Engineer: The target is serine acetyltransferase from Bacillota, possibly just one domain of it: MENKGVLKIYKISRWLYEHKIPILPKIIKMSIRIICGATIPYKASIGDGTIFPHGASGVVLHEEAIIGRNCKIQSNVVIGGRSGKPGAPVIGDNVLIGTGAVVLGKIKIGDNVAIGANAVVLNDIESNSVAVGIPAKVIKKIEDK

The starting design is an 82-residue minibinder: MTLEEAFAGLKPMADEFFNPKQKEKFLKGLEEFKKNGTFPPNLPEDLAEDDEDEEDEEEKYFIAAIILAIIIYVIIVAKANQ

The two are predicted to dock like this:
């Protein structure tokens, strides 16, 4: 079962942030951390239809992260910055990020990308790709229809 | 920030995310807090049960968590104005 409740809580916290309600978005973020074991900041951008299977357990998102629509972000995924550098990943639409994968830095991941479990992504990944490994490398392309 | 300002921000949030049954209970809870200084004791559970989502019992905890967070927020604002 996909956990739609985490996305709903995030959407409420994001709405409160955008409408300049103080304090409450932070309380909700802390509640997500306590209840779900996830760091999902209200400042991060998460597109419609994106889901966090397994209740977003172990997921850590950077507050500047941008995640597109219809993505699937598995458990224990980290989307973060890199020490000493500004910026966070920008992730396109229809991206699958496998359990335990780590995506770091000011990089772009295109649309229709699959990132293997436990991969460490440090460089841009072009659209329609499957990337795996440490460091992650594209191992095949997905035919665009 | 005053309690009235906090309530003014929360009412549009309730319009956006709560169904009519949830919204009625939520707004009544805000008025009860304004009058008595306390929320109805089961407000989080009551709004969670009013959710029309067909998901299992675990999905209801997310609504309860939001209401609890709002209760904490309102108490913080009220205490800051004492």
């Amino acid at each position: 079962m996909e956990n739609k409740g985490v996305l709903k809580i995030y959407k409420i916290s994001r709405w409160l942030y955008e409408h300049k309600i103080p304090i409450l978005p932070k309380i909700i973020k802390m509640s997500i951390r306590i209840i779900c074991g996830a760091t999902i900041p209200y400042k991060a951008s998460i597109g419609d239809g994106t889901i966090f299977p397994h209740g977003a357990s172990g997921v850590v998102l950077h507050e500047e992260a941008i995640i597109g629509r219809n993505c699937k972000i598995q458990s224990n995924v980290v989307i973060g910055g890199r020490s000493g550098k500004p910026g966070a990943p920008v992730i396109g639409d229809n991206v699958l990020i496998g359990t335990g994968a780590v995506v770091l830095g000011k990089i772009k991941i295109g649309d229709n990308v699959a990132i293997g479990a436990n991969a460490v992504v440090l460089n841009d990944i072009e659209s329609n790709s499957v990337a795996v490994g440490i460091p992650a490398k594209v191992i095949k392309k997905i035919e665009d229809k | 920030m005053t309690l009235e300002e906090a309530f003014a921000g929360l009412k549009p949030m309730a319009d956006e995310f709560f169904n009519p049954k949830q919204k009625e209970k939520f707004l009544k809870g805000l008025e009860e807090f304004k009058k008595n200084g306390t929320f109805p004791p089961n407000l989080p559970e009551d709004l969670a049960e009013d959710d029309e989502d067909e998901e299992d019992e675990e999905e209801k905890y997310f609504i309860a968590a939001i209401i609890l967070a709002i209760i904490i927020y309102v108490i913080i604002v009220a205490k800051a104005n004492q």

Where do they meet?

Analyst: On a mostly helical, hydrophobic target surface that includes Ile9, Ile12, Trp15, Leu16, Ile21 and Leu24, with Lys8 and the Gly5 backbone as polar partners. The binder mainly uses helices 1 and 4. All structures and changes in binding here are predicted, not measured.

Engineer: Binder Glu59 hydrogen-bonds to the target's Gly5 backbone, Ala65 grazes target Ile35, Ala69 lies near target Ile27, and Ile70 rests on target Leu24. Would binding be better or worse after E59D+A65M+A69V+I70L?

Analyst: Far worse, as predicted. Met65 reaches target Ile9, Ser31 and Ile35, Val69 meets target Ile27, and Leu70 keeps its partner. Asp59 loses the hydrogen bond, probably for lack of reach, and binder Tyr73 leaves target Ile21.

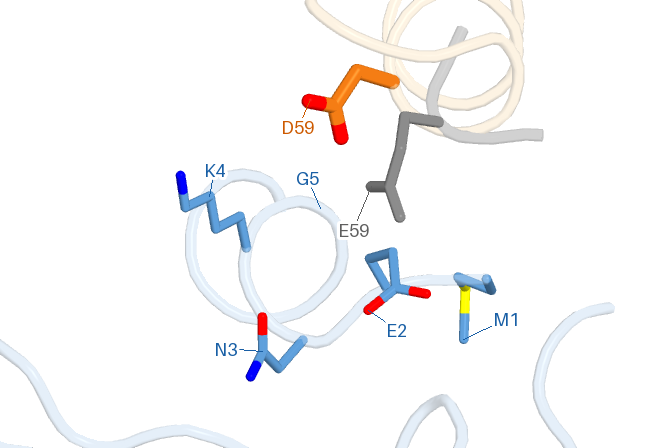
E59D beside target Lys4 and Gly5, with the old side chain gray, the new one orange and target residues blue. Throughout, dashed lines are the polar contacts of just the one model drawn; some don't hold up in repeat predictions, and the text doesn't count them.

Engineer: Binder Glu16 and Phe17 touch target Trp15, Phe62 covers target Val6, Ile9 and Cys36, and Tyr73 meets target Ile21 and Leu24. With E16V+F17L+F62L+Y73M, would the binder hold more firmly?

Analyst: No, far less firmly in the prediction, with no reliable placement. Removing three aromatic rings may cost too much packing, but no single mutation can be blamed.

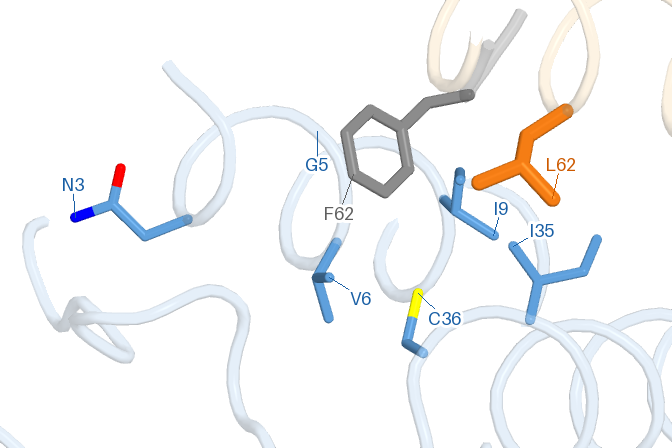
F62L near target Val6, Ile9 and Cys36.

Engineer: Binder Pro12 touches target Trp15, Asp51 forms a salt bridge with target Lys8, Glu55 has no stable partner, and Glu59 bonds to target Gly5. Is P12S+D51E+E55S+E59D affinity-enhancing, affinity-reducing or neutral?

Analyst: Affinity-reducing, as computed. Ser12 and Glu51 keep the old contacts, and Ser55 stays free. Asp59 touches target Gly5 but again lacks the hydrogen bond, a plausible cause.

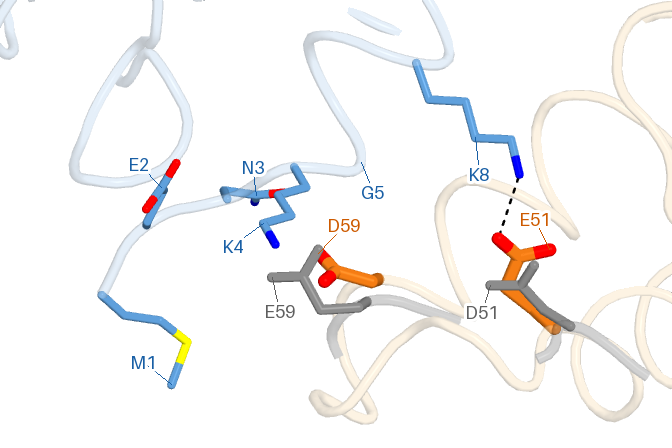
E59D and D51E with target Gly5 and Lys8.

Engineer: Binder Glu58 makes no lasting contact, and Ala65 grazes target Ile35. Does E58I+A65E help or hurt?

Analyst: It is predicted to hurt badly, leaving no convincing complex. A carboxylate beside target Ile35 may give up water without gaining a partner.

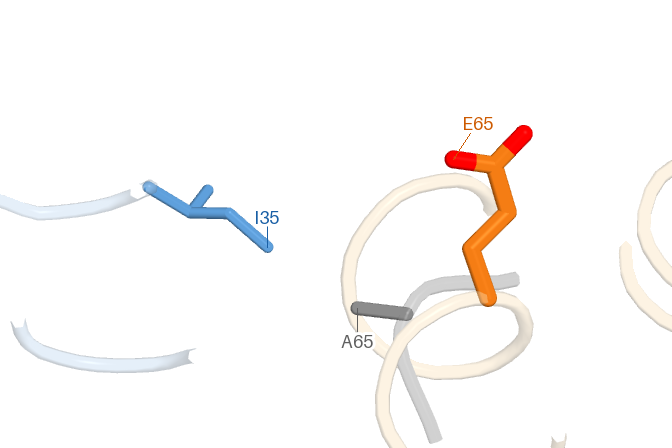
A65E near target Ile35, with the mutant laid onto the earlier design's pose.

Engineer: Binder Phe62 covers target Ile9, Ala69 and Ile72 skim target Ile27, and Tyr73 meets target Leu24. Does F62W+A69M+I72W+Y73F reduce the hold?

Analyst: Yes, the predicted hold falls sharply, and the binder's position is uncertain. Three larger side chains may crowd helix 4 away from the target.

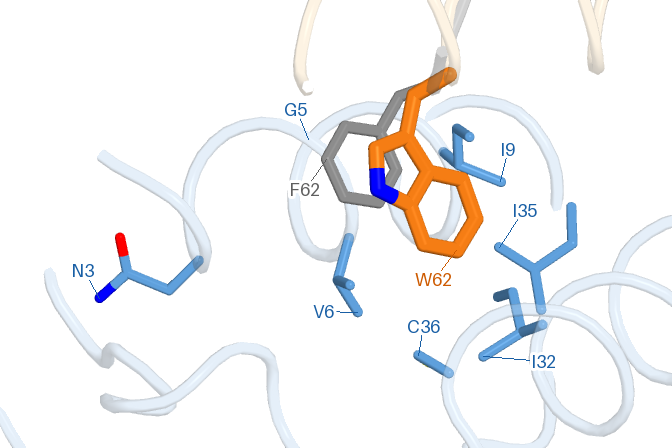
F62W among target Ile9, Ile32, Ile35 and Cys36.

Engineer: Binder Glu55 is free, Ile63 brushes target Lys8, Ile70 rests on target Leu24, and Ile76 skims target Ile27. Better or worse after E55Y+I63Y+I70F+I76V?

Analyst: Predicted binding is far worse. The rings at 63 and 70 might not fit, but there are no dependable contacts to confirm it.

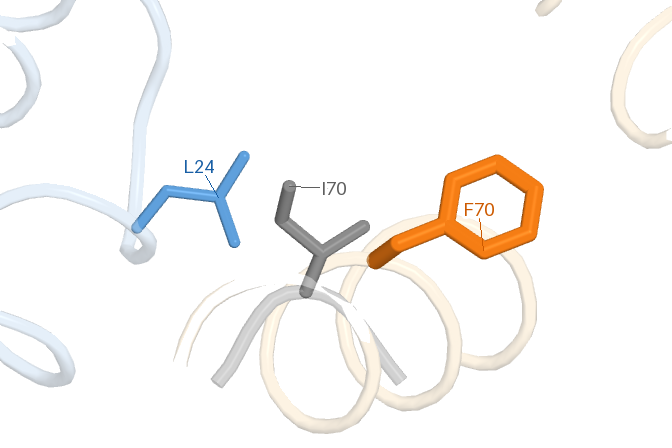
I70F beside target Leu24.

Engineer: Binder Pro12 touches target Trp15, Phe62 and Ile66 share target Ile9, and Ile70 meets target Leu24. Would P12E+F62R+I66M+I70V give a firmer hold?

Analyst: No, a much weaker one is expected, with no settled arrangement. Arg62 would bring charge into a hydrophobic patch, making it one suspect among four.

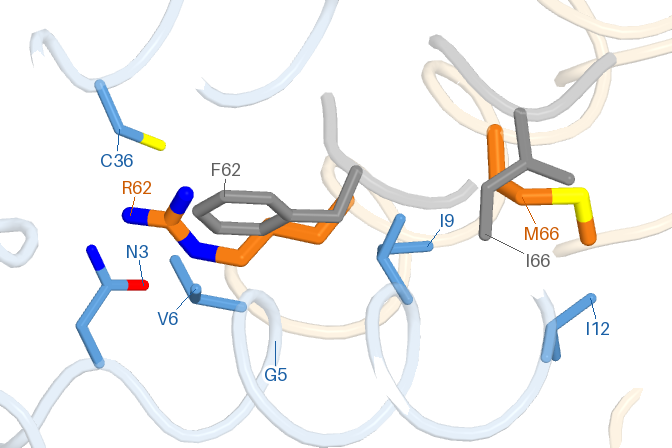
F62R and I66M near target Val6, Ile9 and Ile12.

Engineer: Binder Met13 and Phe17 cover target Ile12 and Trp15, Ile66 meets target Ile9 and Ile12, and Tyr73 touches target Ile21. How would you classify M13I+F17L+I66V+Y73W?

Analyst: As strongly affinity-reducing in the prediction, with no trustworthy pose. All four remain hydrophobic, which suggests that shape matters too.

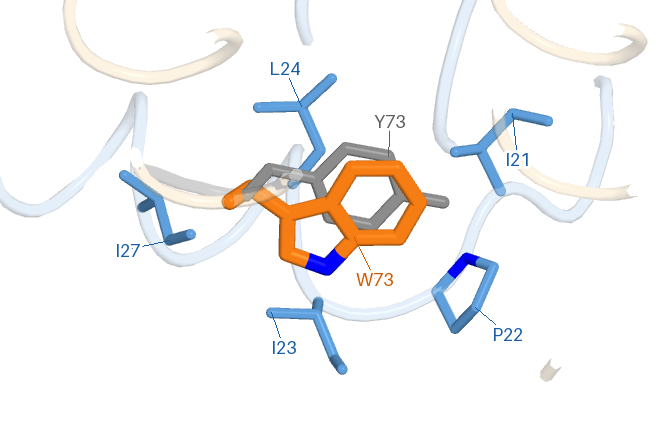
Y73W near target Ile21 and Leu24, with the mutant overlaid on the earlier design's pose.

Engineer: Binder Met1 touches target Pro22, Pro12 meets target Trp15, Glu58 is free, and Phe62 covers target Asn3, Gly5, Val6, Ile9 and Cys36. Does M1Q+P12K+E58I+F62L help or hurt?

Analyst: It helps predicted binding, and this mutant becomes the best design so far. Leu62 settles against target Ile9, Ser31, Ile32 and Ile35. Lys12 keeps target Trp15, while Gln1 and Ile58 make only glancing contact. Elsewhere, binder Glu59 gains a salt bridge to target Lys8, Tyr61 reaches target Ile35, and Ile66 reaches target Ile28. Leucine may seat helix 4 more snugly, though F62L and E58I each appear in an earlier losing mutant, so neither guarantees a gain.

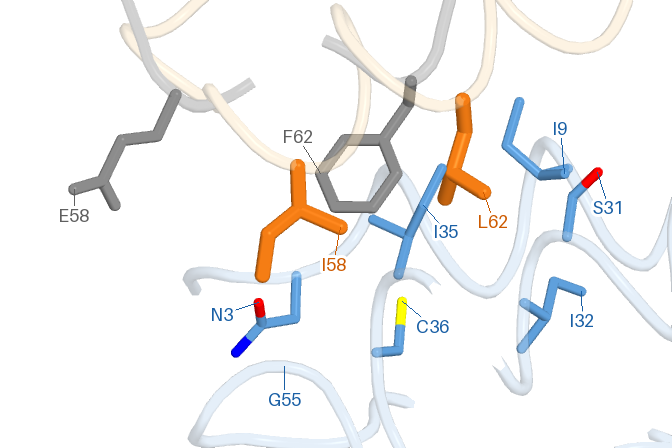
F62L and E58I with target Ile9, Ser31, Ile32 and Ile35.

Engineer: In that design, binder Leu10 grazes target Leu24, and Glu54 grazes target Lys4. Does L10N+E54D weaken the hold?

Analyst: Yes, greatly, in a prediction that finds no clear placement. Such light contacts don't explain it, though Leu10 might support the binder's own fold.

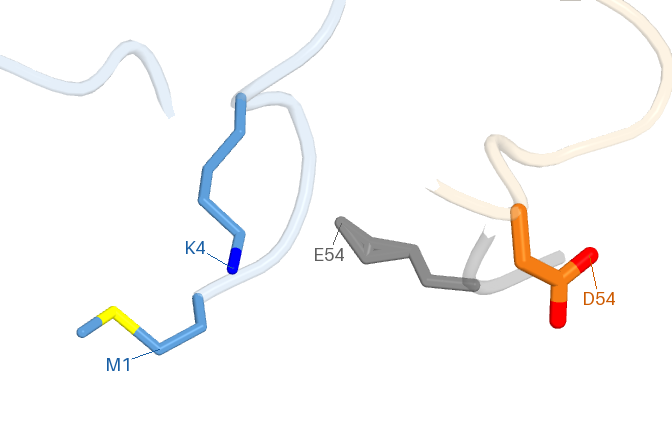
E54D near target Met1 and Lys4, with the mutant laid onto the earlier design's pose.

Engineer: Binder Lys12 touches target Trp15, Asp51 and Glu59 pair with target Lys8, and Tyr61 meets target Ile35. Would K12V+D51Q+E59K+Y61G bind better or worse?

Analyst: Far worse, by prediction, with no credible complex. Both acidic partners of target Lys8 disappear and Lys59 may repel it, while glycine could loosen helix 4.

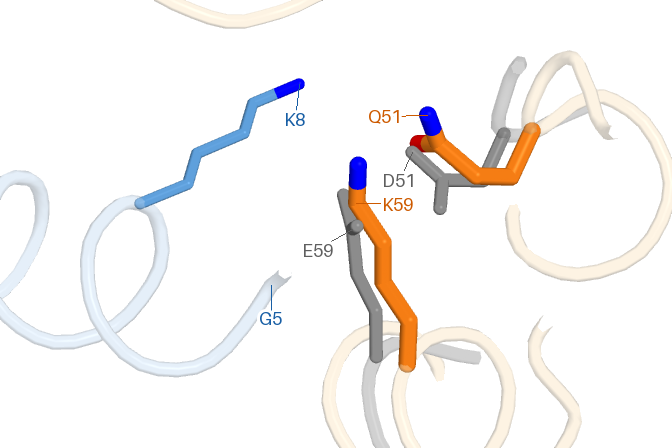
E59K and D51Q near target Gly5 and Lys8.

Engineer: Binder Met13 covers target Ile12, Trp15 and Leu16, and Phe17 covers target Lys11, Ile12 and Trp15. Would M13Y+F17R hold more firmly?

Analyst: No, the modelled hold is much weaker and the pose unresolved. Tyrosine may be too bulky here, and arginine would put positive charge beside target Lys11.

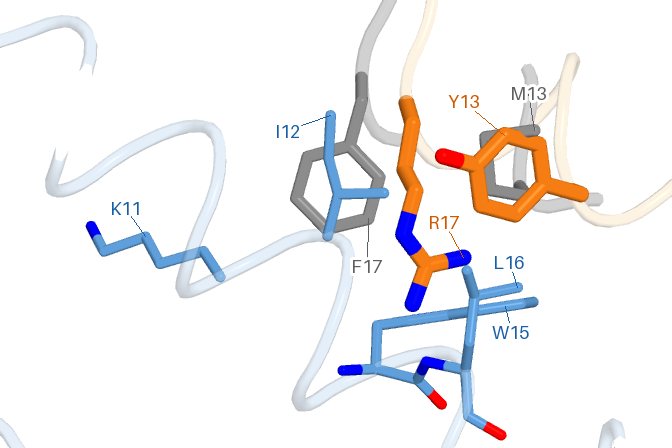
M13Y and F17R near target Lys11, Ile12 and Trp15, with the mutant overlaid on the earlier design's pose.

Engineer: Binder Phe17 lies against target Trp15, and Glu54 brushes target Lys4. Is F17I+E54Q enhancing, reducing or neutral?

Analyst: Strongly reducing for computed affinity, without a reliable pose. Isoleucine probably cannot replace the ring's broad face, although losing the charge at 54 may contribute.

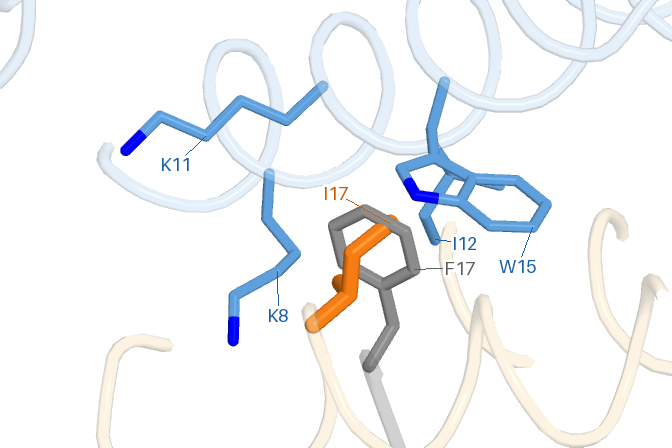
F17I beside target Lys11, Ile12 and Trp15.

Engineer: Binder Gly9 hardly reaches target Trp15 and Ile21, and Asp15 has no stable partner. Does G9I+D15K help or hurt?

Analyst: It is predicted to help, and both mutations carry forward. Binder Ile9 now presses against both of those target residues, while Lys15 stays free. Filling the space over glycine with a hydrophobic side chain is the likely gain, though the two mutations are never separated.

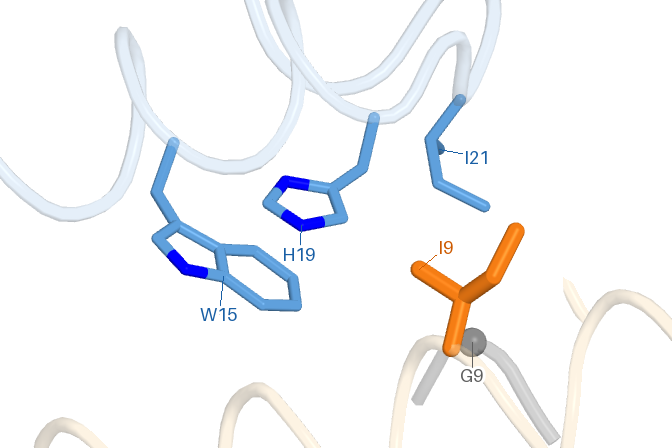
G9I with target Trp15, His19 and Ile21.

Engineer: Binder Gln1 skims target Pro22, Leu62 sits among target Ile9, Ser31 and Ile35, Ala69 now rests on target Ile27, and Val74 is free. Does Q1M+L62F+A69E+V74L reduce the hold?

Analyst: Yes, the predicted hold drops, even though Met1 covers target Ile21 and Pro22 and Glu69 hydrogen-bonds to target Ser31. Phe62 trades target Ser31 for Val6, and binder Tyr61 loses target Ile35. The larger ring or a partly buried Glu69 may outweigh the gains.

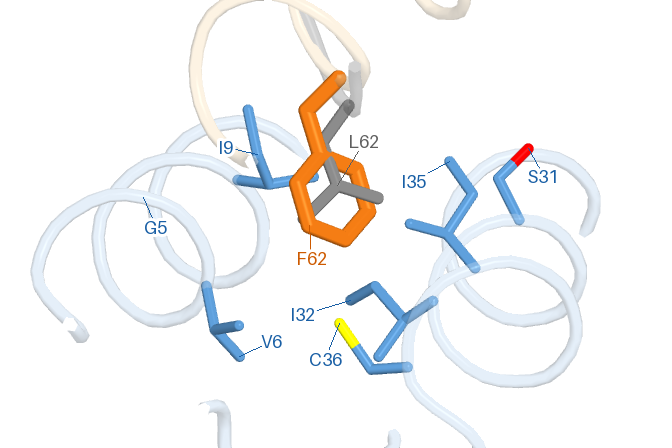
L62F among target Val6, Ile9, Ser31 and Ile35.

Engineer: Binder Ile9 and Lys12 lie against target Trp15, Glu16 grazes it, and Ile63 brushes target Ile9. Better or worse after I9T+K12Y+E16N+I63V?

Analyst: Far worse for predicted binding. All four keep their partners, so the contacts don't explain it. Threonine's hydroxyl may suit target Trp15 and Ile21 poorly.

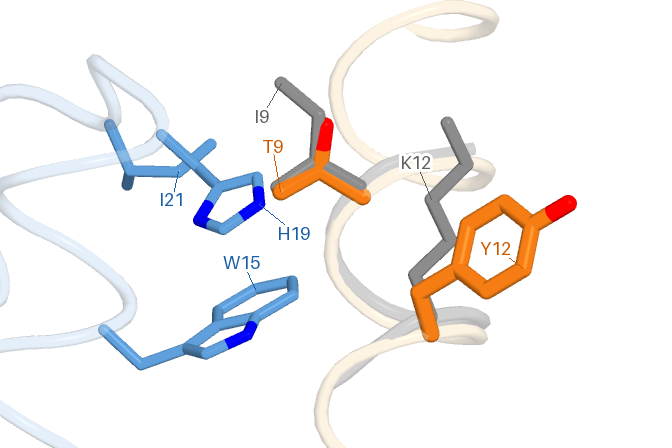
I9T and K12Y near target Trp15, His19 and Ile21.

Engineer: Binder Leu10 just reaches target Leu16 and Leu24, and Tyr61 touches target Ile35. Would L10F+Y61M hold more firmly?

Analyst: No, about as firmly in the prediction, so the best design so far stays. Phe10 contacts target Leu16, Ile21 and Leu24, and Met61 keeps target Ile35. Binder Ile70 loses target Leu24, which may cancel the gain.

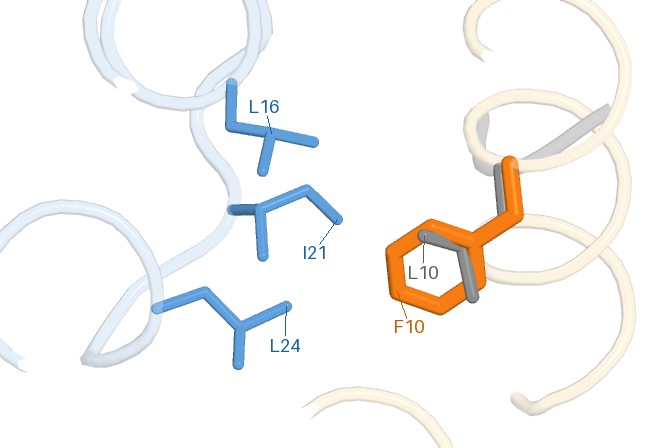
L10F with target Leu16, Ile21 and Leu24.

Engineer: Binder Glu59 engages target Gly5 and Lys8, and Tyr73 covers target Ile21, Pro22 and Leu24. How would you classify E59A+Y73L?

Analyst: As strongly affinity-reducing, by prediction, with no dependable placement. Alanine's side chain can make neither polar interaction, and leucine offers less surface than tyrosine. Either loss could be responsible.

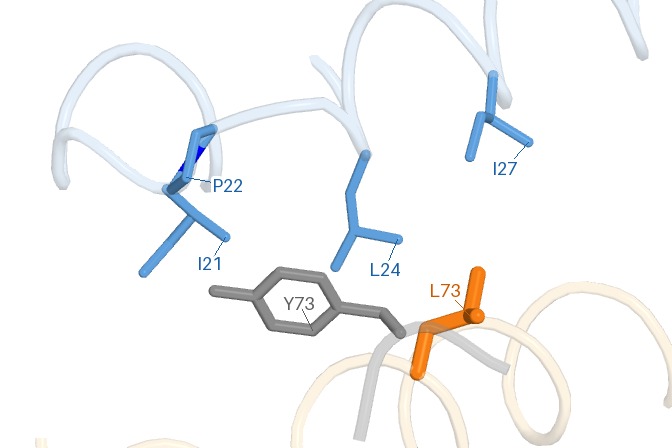
Y73L beside target Ile21, Pro22 and Leu24.

Engineer: Which design is best overall?

Analyst: The one carrying M1Q+G9I+P12K+D15K+E58I+F62L, predicted to bind far better than the start, with a confidently modelled interface: QTLEEAFAILKKMAKEFFNPKQKEKFLKGLEEFKKNGTFPPNLPEDLAEDDEDEEDEIEKYLIAAIILAIIIYVIIVAKANQ

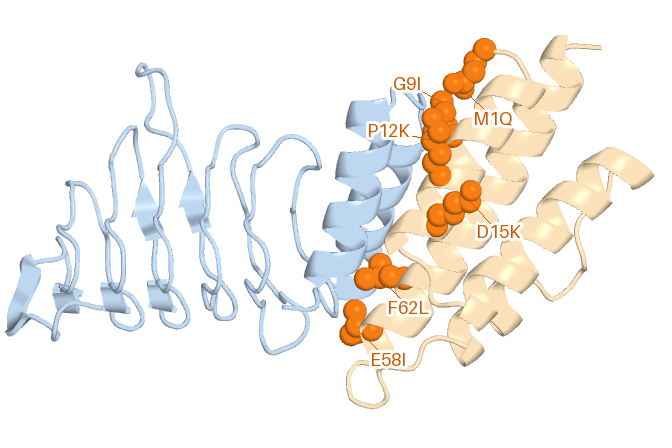
The final complex, with the target pale blue, the binder pale orange and side chains that differ from the start as orange spheres.

Engineer: What does this target want from a binder?

Analyst: The predictions favor closely fitted hydrophobic packing with an acidic edge. On binder helix 1, branched Ile9, flexible Met13, aromatic Phe17 and the long chain of Lys12 gather around target Trp15. On helix 4, aliphatic Leu62 and Ile66 share target Ile9, small Ala69 fits against target Ile27, and Ile70 and Tyr73 cover target Leu24. Binder Tyr61 meets target Ile35, where methionine also seems tolerated. At the edge, binder Asp51 and Glu59 pair with target Lys8, while Asp56 and Glu59 hydrogen-bond to the target's Gly5 backbone.

The predictions disfavor mutants that shorten Glu59 or reverse its charge, replace Met13, Phe17 or Tyr73, enlarge Ala65 or Ala69, or put charge at binder position 62. Every mutant combines several changes, so these preferences for single positions remain inferences.